Mutating a nanobody against an Erysipelotrichaceae helix-turn-helix transcriptional regulator

Target sequence: MTTGQRLRDTRLKREKTLDEVAHAIGVTATSISKYESDRIKNIPQDKLQAISEFLDVSVSYLLGLDDPINASPIVLSIDEQLLIEEYRKLSELNKETIKILCERLVEVESVKDKIVQLHL

Starting nanobody (the binder, numbered sequentially along its chain): QVKLQQSGGGLVQPGGSLRLSCAASESVSSDSVMGWYRQAPGNQRELVATISSSGSPYYADSVKGRFTISRDNAKNTVYLQMNNLEPGDTAVYYCNLVDDGSPYEIYDYWGQGTQVTVSS

Co-folded model of the target and the binder:
């Protein structure tokens, strides 16, 4: 679903008209219709926040960013935070090198698991 | 490129009155909303009042009966008459124009802000 489709779905579930949403956030009903139909894809953050408050849904839901695990933020361990801080200091070339290395190591771990299964 | 030029504002005692004006540098479409928002230090910006091109006003509950919005489409100007001002009305007031005359874009313009201070 797009952001516009989520907006329309939410508005209809809350039994609100285009005019009611438009009044609540200071735009025209035509503006709401354009957001819902994806005619205008980039809803300004202040308008999106106001829509979220009026319709009682999260901005992250409207944007399609909700995690199936109840939209909990990813919690980083101390080790992970330190790793990210060092990563941010790297050149763009070295950042790409680290990304490639991580991909390769994950692939190796996957192959290792498959080899173990085959011996059973 | 529409510019919004605000005028009015200032320091007033409780119970006093001020009138804010905001003129658009160019003609606005018949499918537009003009209005006023305000932001006090440490708070989020809040909608105060809006008025459609047809003259339909909307007011936040906190200002109903004290503030009157009006619009002169020939001058592309919106006015906010603020009566019985209270210390809680102290904020920077921002003029806003949402112009929805284009089939593919919604134009959202903001004025520079004007300080309103209500102090005994």

Every structure and every effect on binding described here is a computational prediction, not a measurement.

1. D100L replaces an acid in the binder's CDR3 with a hydrophobic side chain. The starting sequence, our first working design, has no reliable placement on the target, so Asp100 has no assignable partners. The mutant is predicted to bind more weakly. Its placement is also uncertain, leaving no contacts to explain the result.

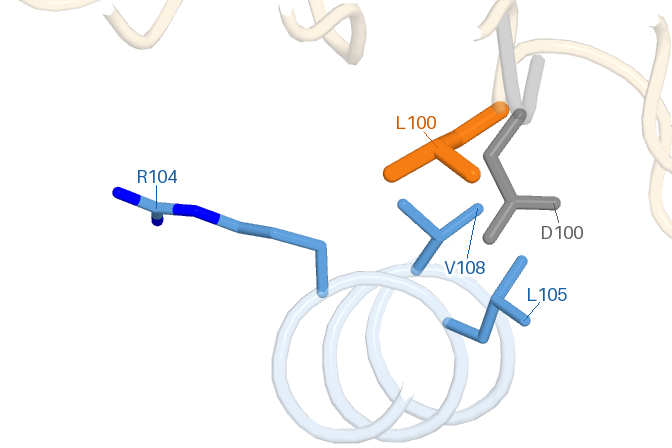
D100L with the old binder laid onto the new pose, showing the old side chain in gray, the new in orange and target Arg104, Leu105 and Val108 in blue. Here and below, any dashes link polar atoms that lie close in one sampled model; the text follows the consensus of the predictions, so the two can differ.

2. D31Y/I106P/D108V removes acids from CDR1 and CDR3 and puts a proline in CDR3, all at sites without known partners. Predicted binding is weaker, and no dependable pose emerges. Proline restricts a loop's backbone, but its effect cannot be separated from the other two mutations.

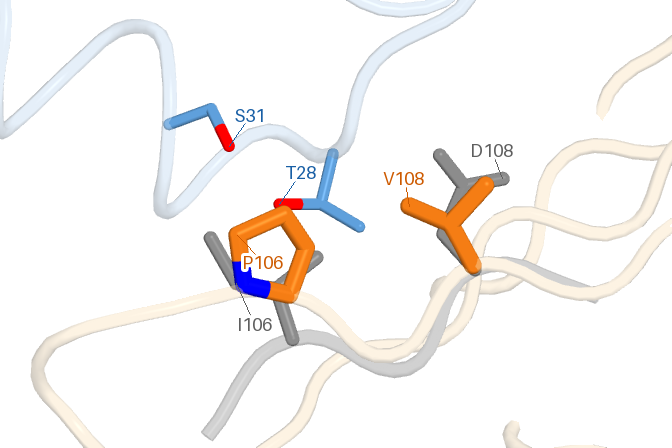
I106P/D108V with target Thr28 and Ser31, the old binder laid onto the new pose.

3. V98R/D100N/Y104N makes CDR3 more positive and removes an aromatic ring. None of the old residues has defined contacts. The combination is predicted to diminish binding, and the complex remains too uncertain to say why.

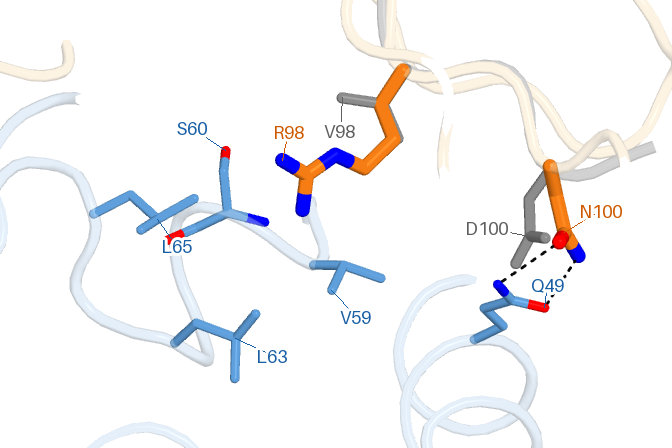
V98R/D100N with target Gln49, Val59, Ser60, Leu63 and Leu65, the old binder laid onto the new pose.

4. P103G swaps a rigid CDR3 proline, also without assignable partners, for flexible glycine. This mutant is predicted to bind more weakly and stays unplaced. A looser loop may cost more to order on the target, though no contact supports that guess.

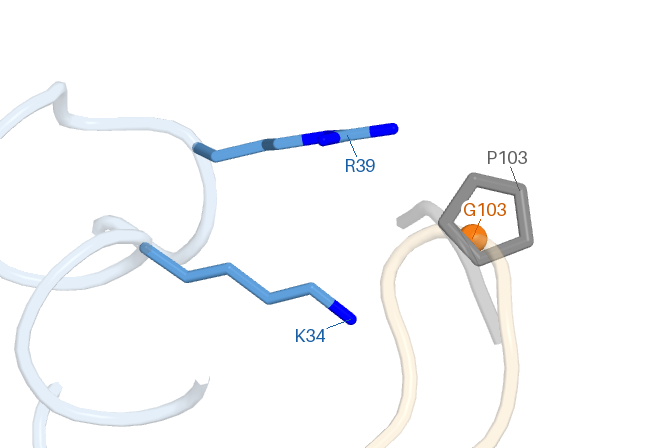
P103G with target Lys34 and Arg39.

5. S32I/I106R adds hydrophobic bulk to CDR1 and a positive charge to CDR3, where neither old residue has an established contact. Predicted binding is weaker. Without a trustworthy pose, neither mutation can be singled out.

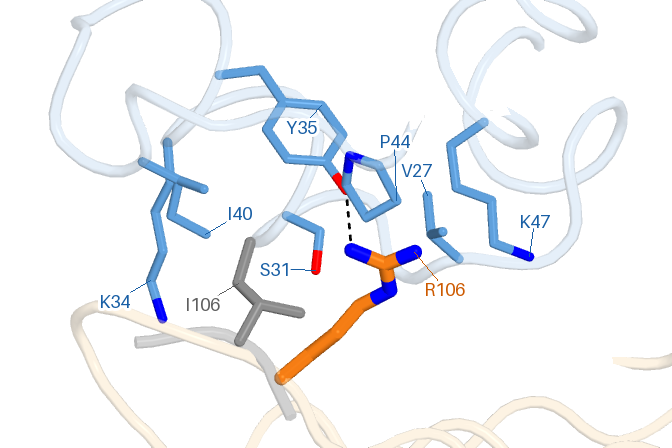
I106R with target Val27, Ser31, Lys34, Tyr35, Ile40, Pro44 and Lys47.

6. N96D turns an amide at the base of CDR3 into an acid of similar shape. What Asn96 touches is unknown at this stage. The mutation is predicted to diminish binding, and the unresolved pose offers no explanation.

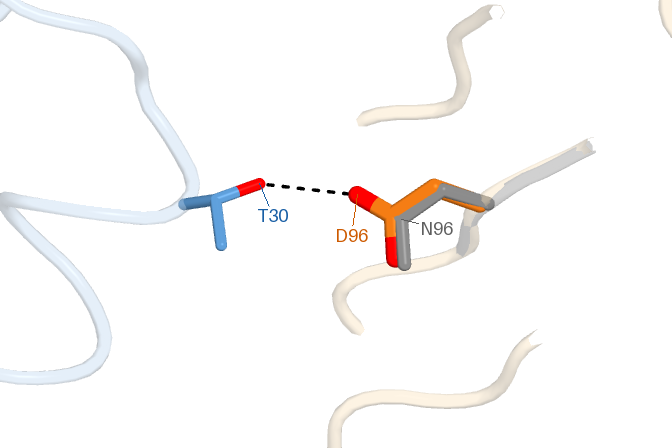
N96D with target Thr30, the old binder laid onto the new pose.

7. V98Q replaces a compact CDR3 valine, whose partners are undefined, with a longer polar residue. The mutant is predicted to bind more weakly. It has no credible pose either, so a preference for a hydrophobic residue here is only a possibility.

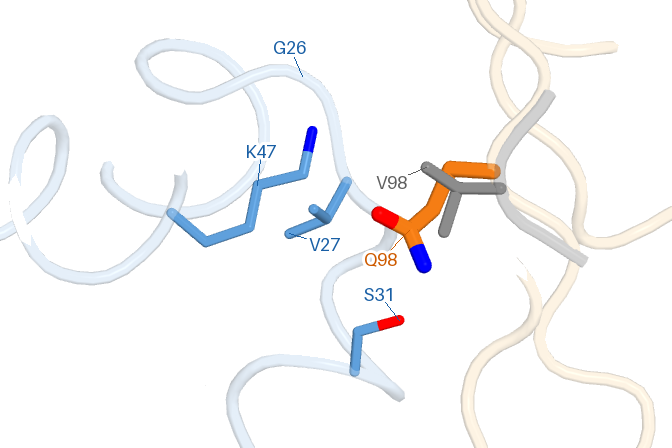
V98Q with target Gly26, Val27, Ser31 and Lys47.

8. T50Y/N96D/D100F brings aromatic rings into CDR2 and CDR3 and repeats the acid at position 96. Again, the old residues have no assignable contacts. Predicted binding is weaker and the placement uncertain, so the starting sequence remains the working design.

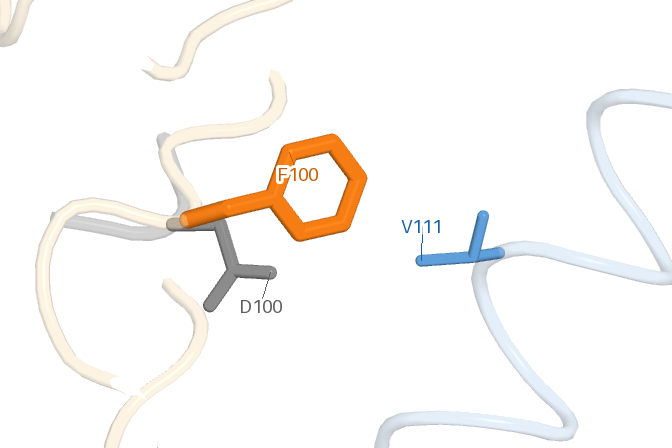
D100F with target Val111, the old binder laid onto the new pose.

9. S52H puts an imidazole ring in place of a small CDR2 serine with no known partner. The mutant is predicted to bind far more tightly and becomes the working design. A defined pose now appears, with His52 just grazing target Thr28. So light a touch hardly explains the gain; the ring may instead help the binder settle into one orientation.

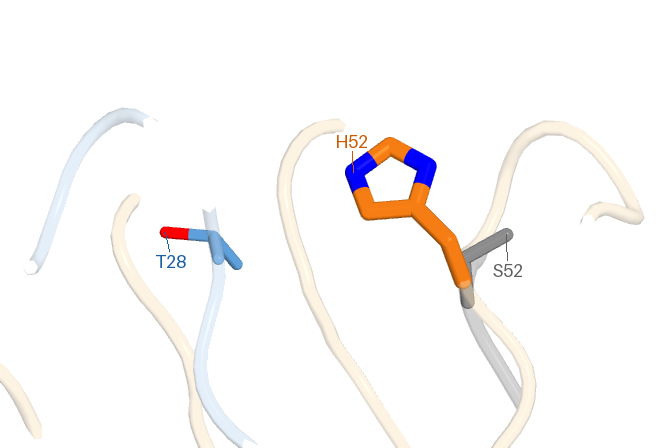
S52H with target Thr28.

10. V33A/S56Q shortens a CDR1 residue that lies against target Val27 and Thr28, and lengthens a CDR2 residue that only brushes target His23. Predicted binding is stronger, and both mutations are kept. Ala33 sits on target Gly26 and Val27, while Gln56 packs against His23. Binder Tyr37, Leu47 and Thr50 gain packing on target Asp46, Ala50 and Gly26, respectively. Meanwhile, binder Asp31 loses its hydrogen bond to target Thr30, and Asp100 lets go of target Ser31. The binder seems to shift so that its framework joins the interface, though neither mutation alone can take the credit.

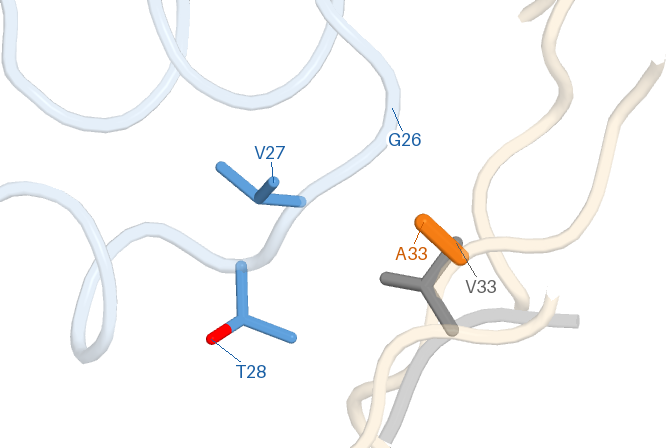
V33A with target Gly26, Val27 and Thr28.

11. D31E/N96L/Y104N alters three contacting residues: Asp31 rests on target Thr28, Asn96 hydrogen-bonds to target Lys47, and Tyr104 lies against target Arg39. Predicted binding is much weaker, and the defined pose is lost. Leucine's side chain cannot hydrogen-bond, and asparagine lacks a broad ring to lay against arginine. Either loss could matter, as could the longer acid at 31.

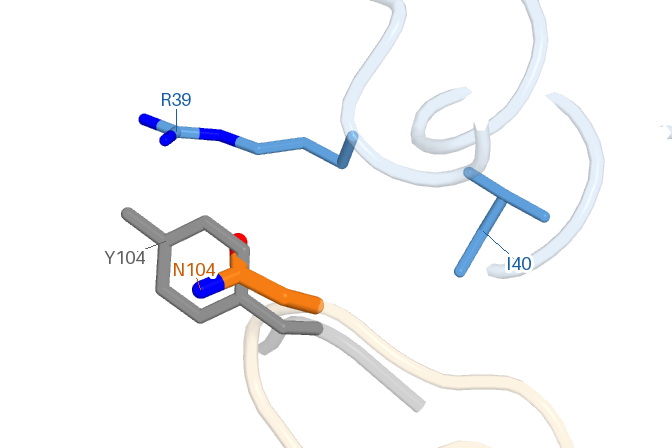
Y104N with target Arg39 and Ile40.

12. T50V exchanges a hydroxyl for a methyl in a CDR2 residue that packs on target Gly26. The mutant is predicted to bind far more weakly. Val50 still touches Gly26, but binder Leu47 and Tyr58 leave target Ala50 and Phe54, and binder Asp31 regains its bond to Thr30. Since threonine and valine have nearly the same shape, the hydroxyl probably helps seat the binder.

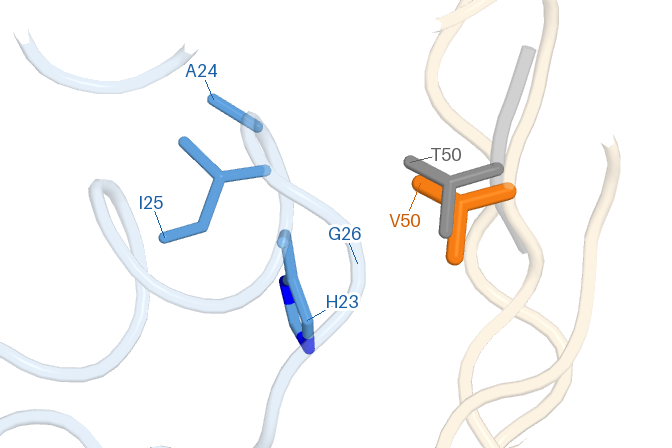
T50V with target His23, Ala24, Ile25 and Gly26.

13. A33R places a long, charged side chain where alanine meets target Gly26 and Val27. The mutation is predicted to diminish binding. Arg33 keeps that packing and adds hydrogen bonds to target His23 and the Val27 backbone. However, the contacts that Tyr37, Leu47 and Thr50 gained in mutant 10 vanish, and the earlier ones of Asp31 and Asp100 return. Bulk at 33 seems to push the binder back toward its previous position, at a cost the new hydrogen bonds do not repay.

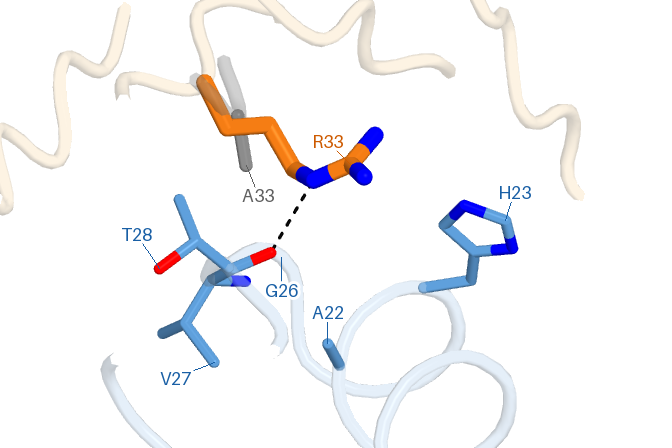
A33R with target Ala22, His23, Gly26, Val27 and Thr28.

14. H52Y/V98Y/I106Q changes His52, now against target His23; Val98, against target Val27; and Ile106, nestled among target Ser31, Lys34, Tyr35 and Ile40. Predicted binding is far weaker, with no reliable pose left. The tyrosines may crowd their sites, and glutamine may suit the partly hydrophobic patch less well than isoleucine, but these effects cannot be separated.

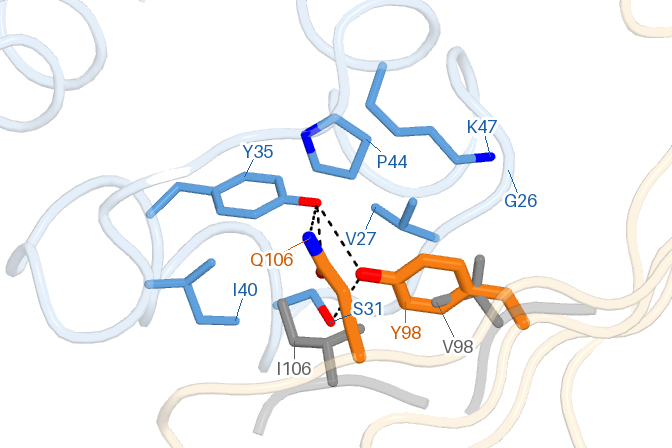
V98Y/I106Q with target Gly26, Val27, Ser31, Tyr35, Ile40, Pro44 and Lys47.

15. M34R changes a CDR1 methionine that has no consistent contact with the target. The mutant is predicted to bind more tightly and becomes the working design. Arg34 makes no lasting contact either, but binder His52 now packs against and hydrogen-bonds to target Asp19, and Thr50 gains packing on target Ile25. Binder Asp108 loses an unfavorable close approach to target Asp46, while Leu47 slips off Ala50. The benefit is presumably indirect. This position usually faces a nanobody's core, so folding would need checking experimentally.

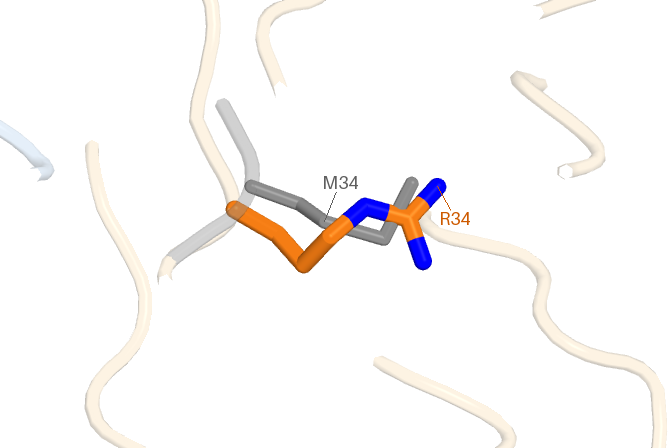
M34R, with no target residue close enough to be drawn.

16. T50R/S102L replaces Thr50, which here hydrogen-bonds to the backbone of target His23 and packs on Ile25 and Gly26, and CDR3 Ser102, whose backbone bonds to target Lys34. The pair is predicted to diminish binding greatly, and the pose is no longer dependable. Arginine is probably too large for threonine's close fit, although Leu102 may also disturb its loop.

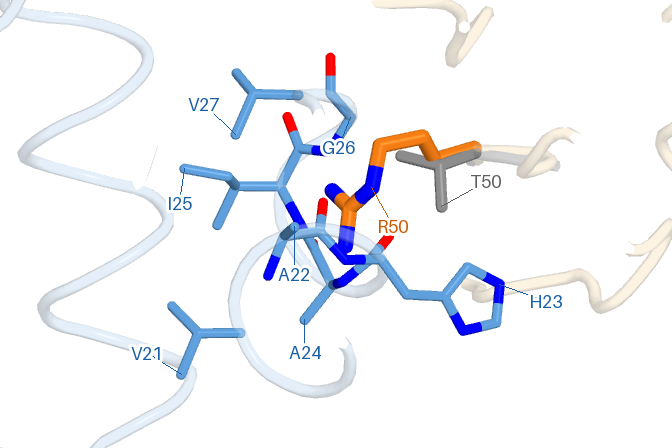
T50R with target residues Val21 through Val27, the mutant laid onto the earlier design's pose.

17. P103E/Y107D/D108N changes three CDR3 residues. Pro103 skims target Lys34 and Arg39, Tyr107 has no persistent partner, and Asp108 forms a salt bridge with target Lys47. Predicted binding is stronger, and all three mutations are carried forward. Glu103 only skims the same two residues, Asp107 has no regular contact, and Asn108 gives up the salt bridge for light touches on target Pro44 and Lys47. Binder Tyr37 gains packing on Lys47. An acid near Lys34 and Arg39 may help, as may a neutral residue near target Asp46, but the contacts do not clearly explain the gain.

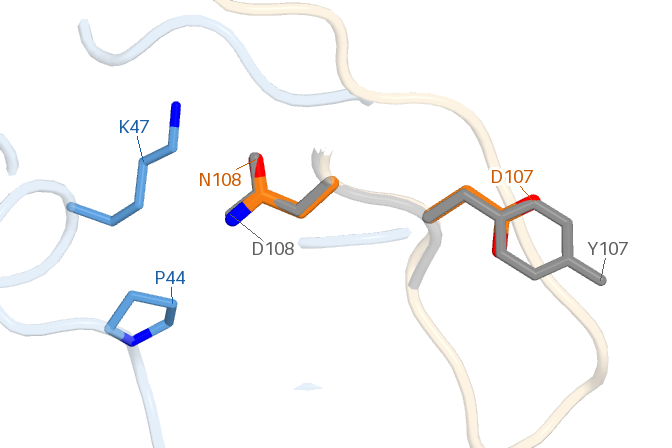
Y107D/D108N with target Pro44 and Lys47.

Mutant 17 is the best design overall. It carries V33A/M34R/S52H/S56Q/P103E/Y107D/D108N, has a confidently modelled interface, and is predicted to bind far more tightly than the starting nanobody.

Final sequence: QVKLQQSGGGLVQPGGSLRLSCAASESVSSDSARGWYRQAPGNQRELVATIHSSGQPYYADSVKGRFTISRDNAKNTVYLQMNNLEPGDTAVYYCNLVDDGSEYEIDNYWGQGTQVTVSS

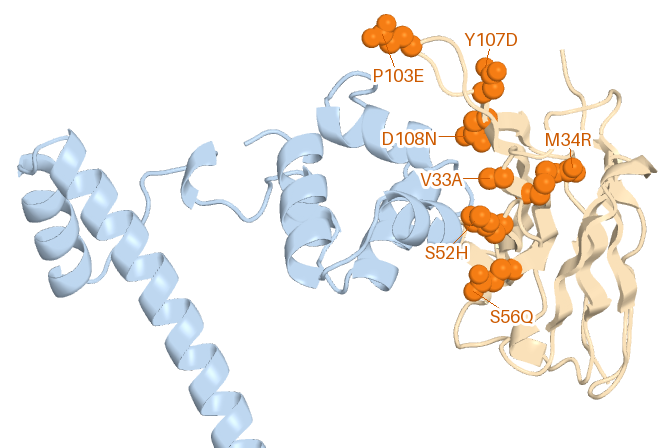
The final complex, with the target pale blue, the binder pale orange and side chains that differ from the start as orange spheres.

Against this target, the predictions favor a close fit over the helix and loop running from Asp19 to Thr28. The clearest preferences in the binder are histidine at 52, meeting target Asp19 and His23; threonine at 50, bonding to the His23 backbone; and a small residue at 33, over Gly26 and Val27. Binder Gln56 and Tyr58 also cover His23, with the tyrosine extending to Ala24 and Phe54.

The favored pose uses the framework too. Binder Tyr37 bonds to the backbone of target Ile25 and packs on Asp46 and Lys47. Binder Arg45 and Trp110 also lie against Asp46, while Gln44 bonds to target Gln45 and Leu47 returns to target Ala50. These framework residues are untested by mutation.

In CDR3, the best model has hydrophobic Val98 on target Val27 and Ile106 against Ser31, Tyr35 and Ile40, with aromatic Tyr104 on target Arg39. Polar Asn96 and Asp100 hydrogen-bond to target Lys47 and Thr28, and the backbones of Ser102 and Glu105 bond to target Lys34. The evidence for these side chains is less direct, coming from combined mutations or uncertain poses.

The predictions disfavor losing the hydroxyl at binder position 50, adding bulk at 33, and replacing several contacting residues at once. They favor keeping the whole binder well seated, even at the expense of an individual hydrogen bond or salt bridge.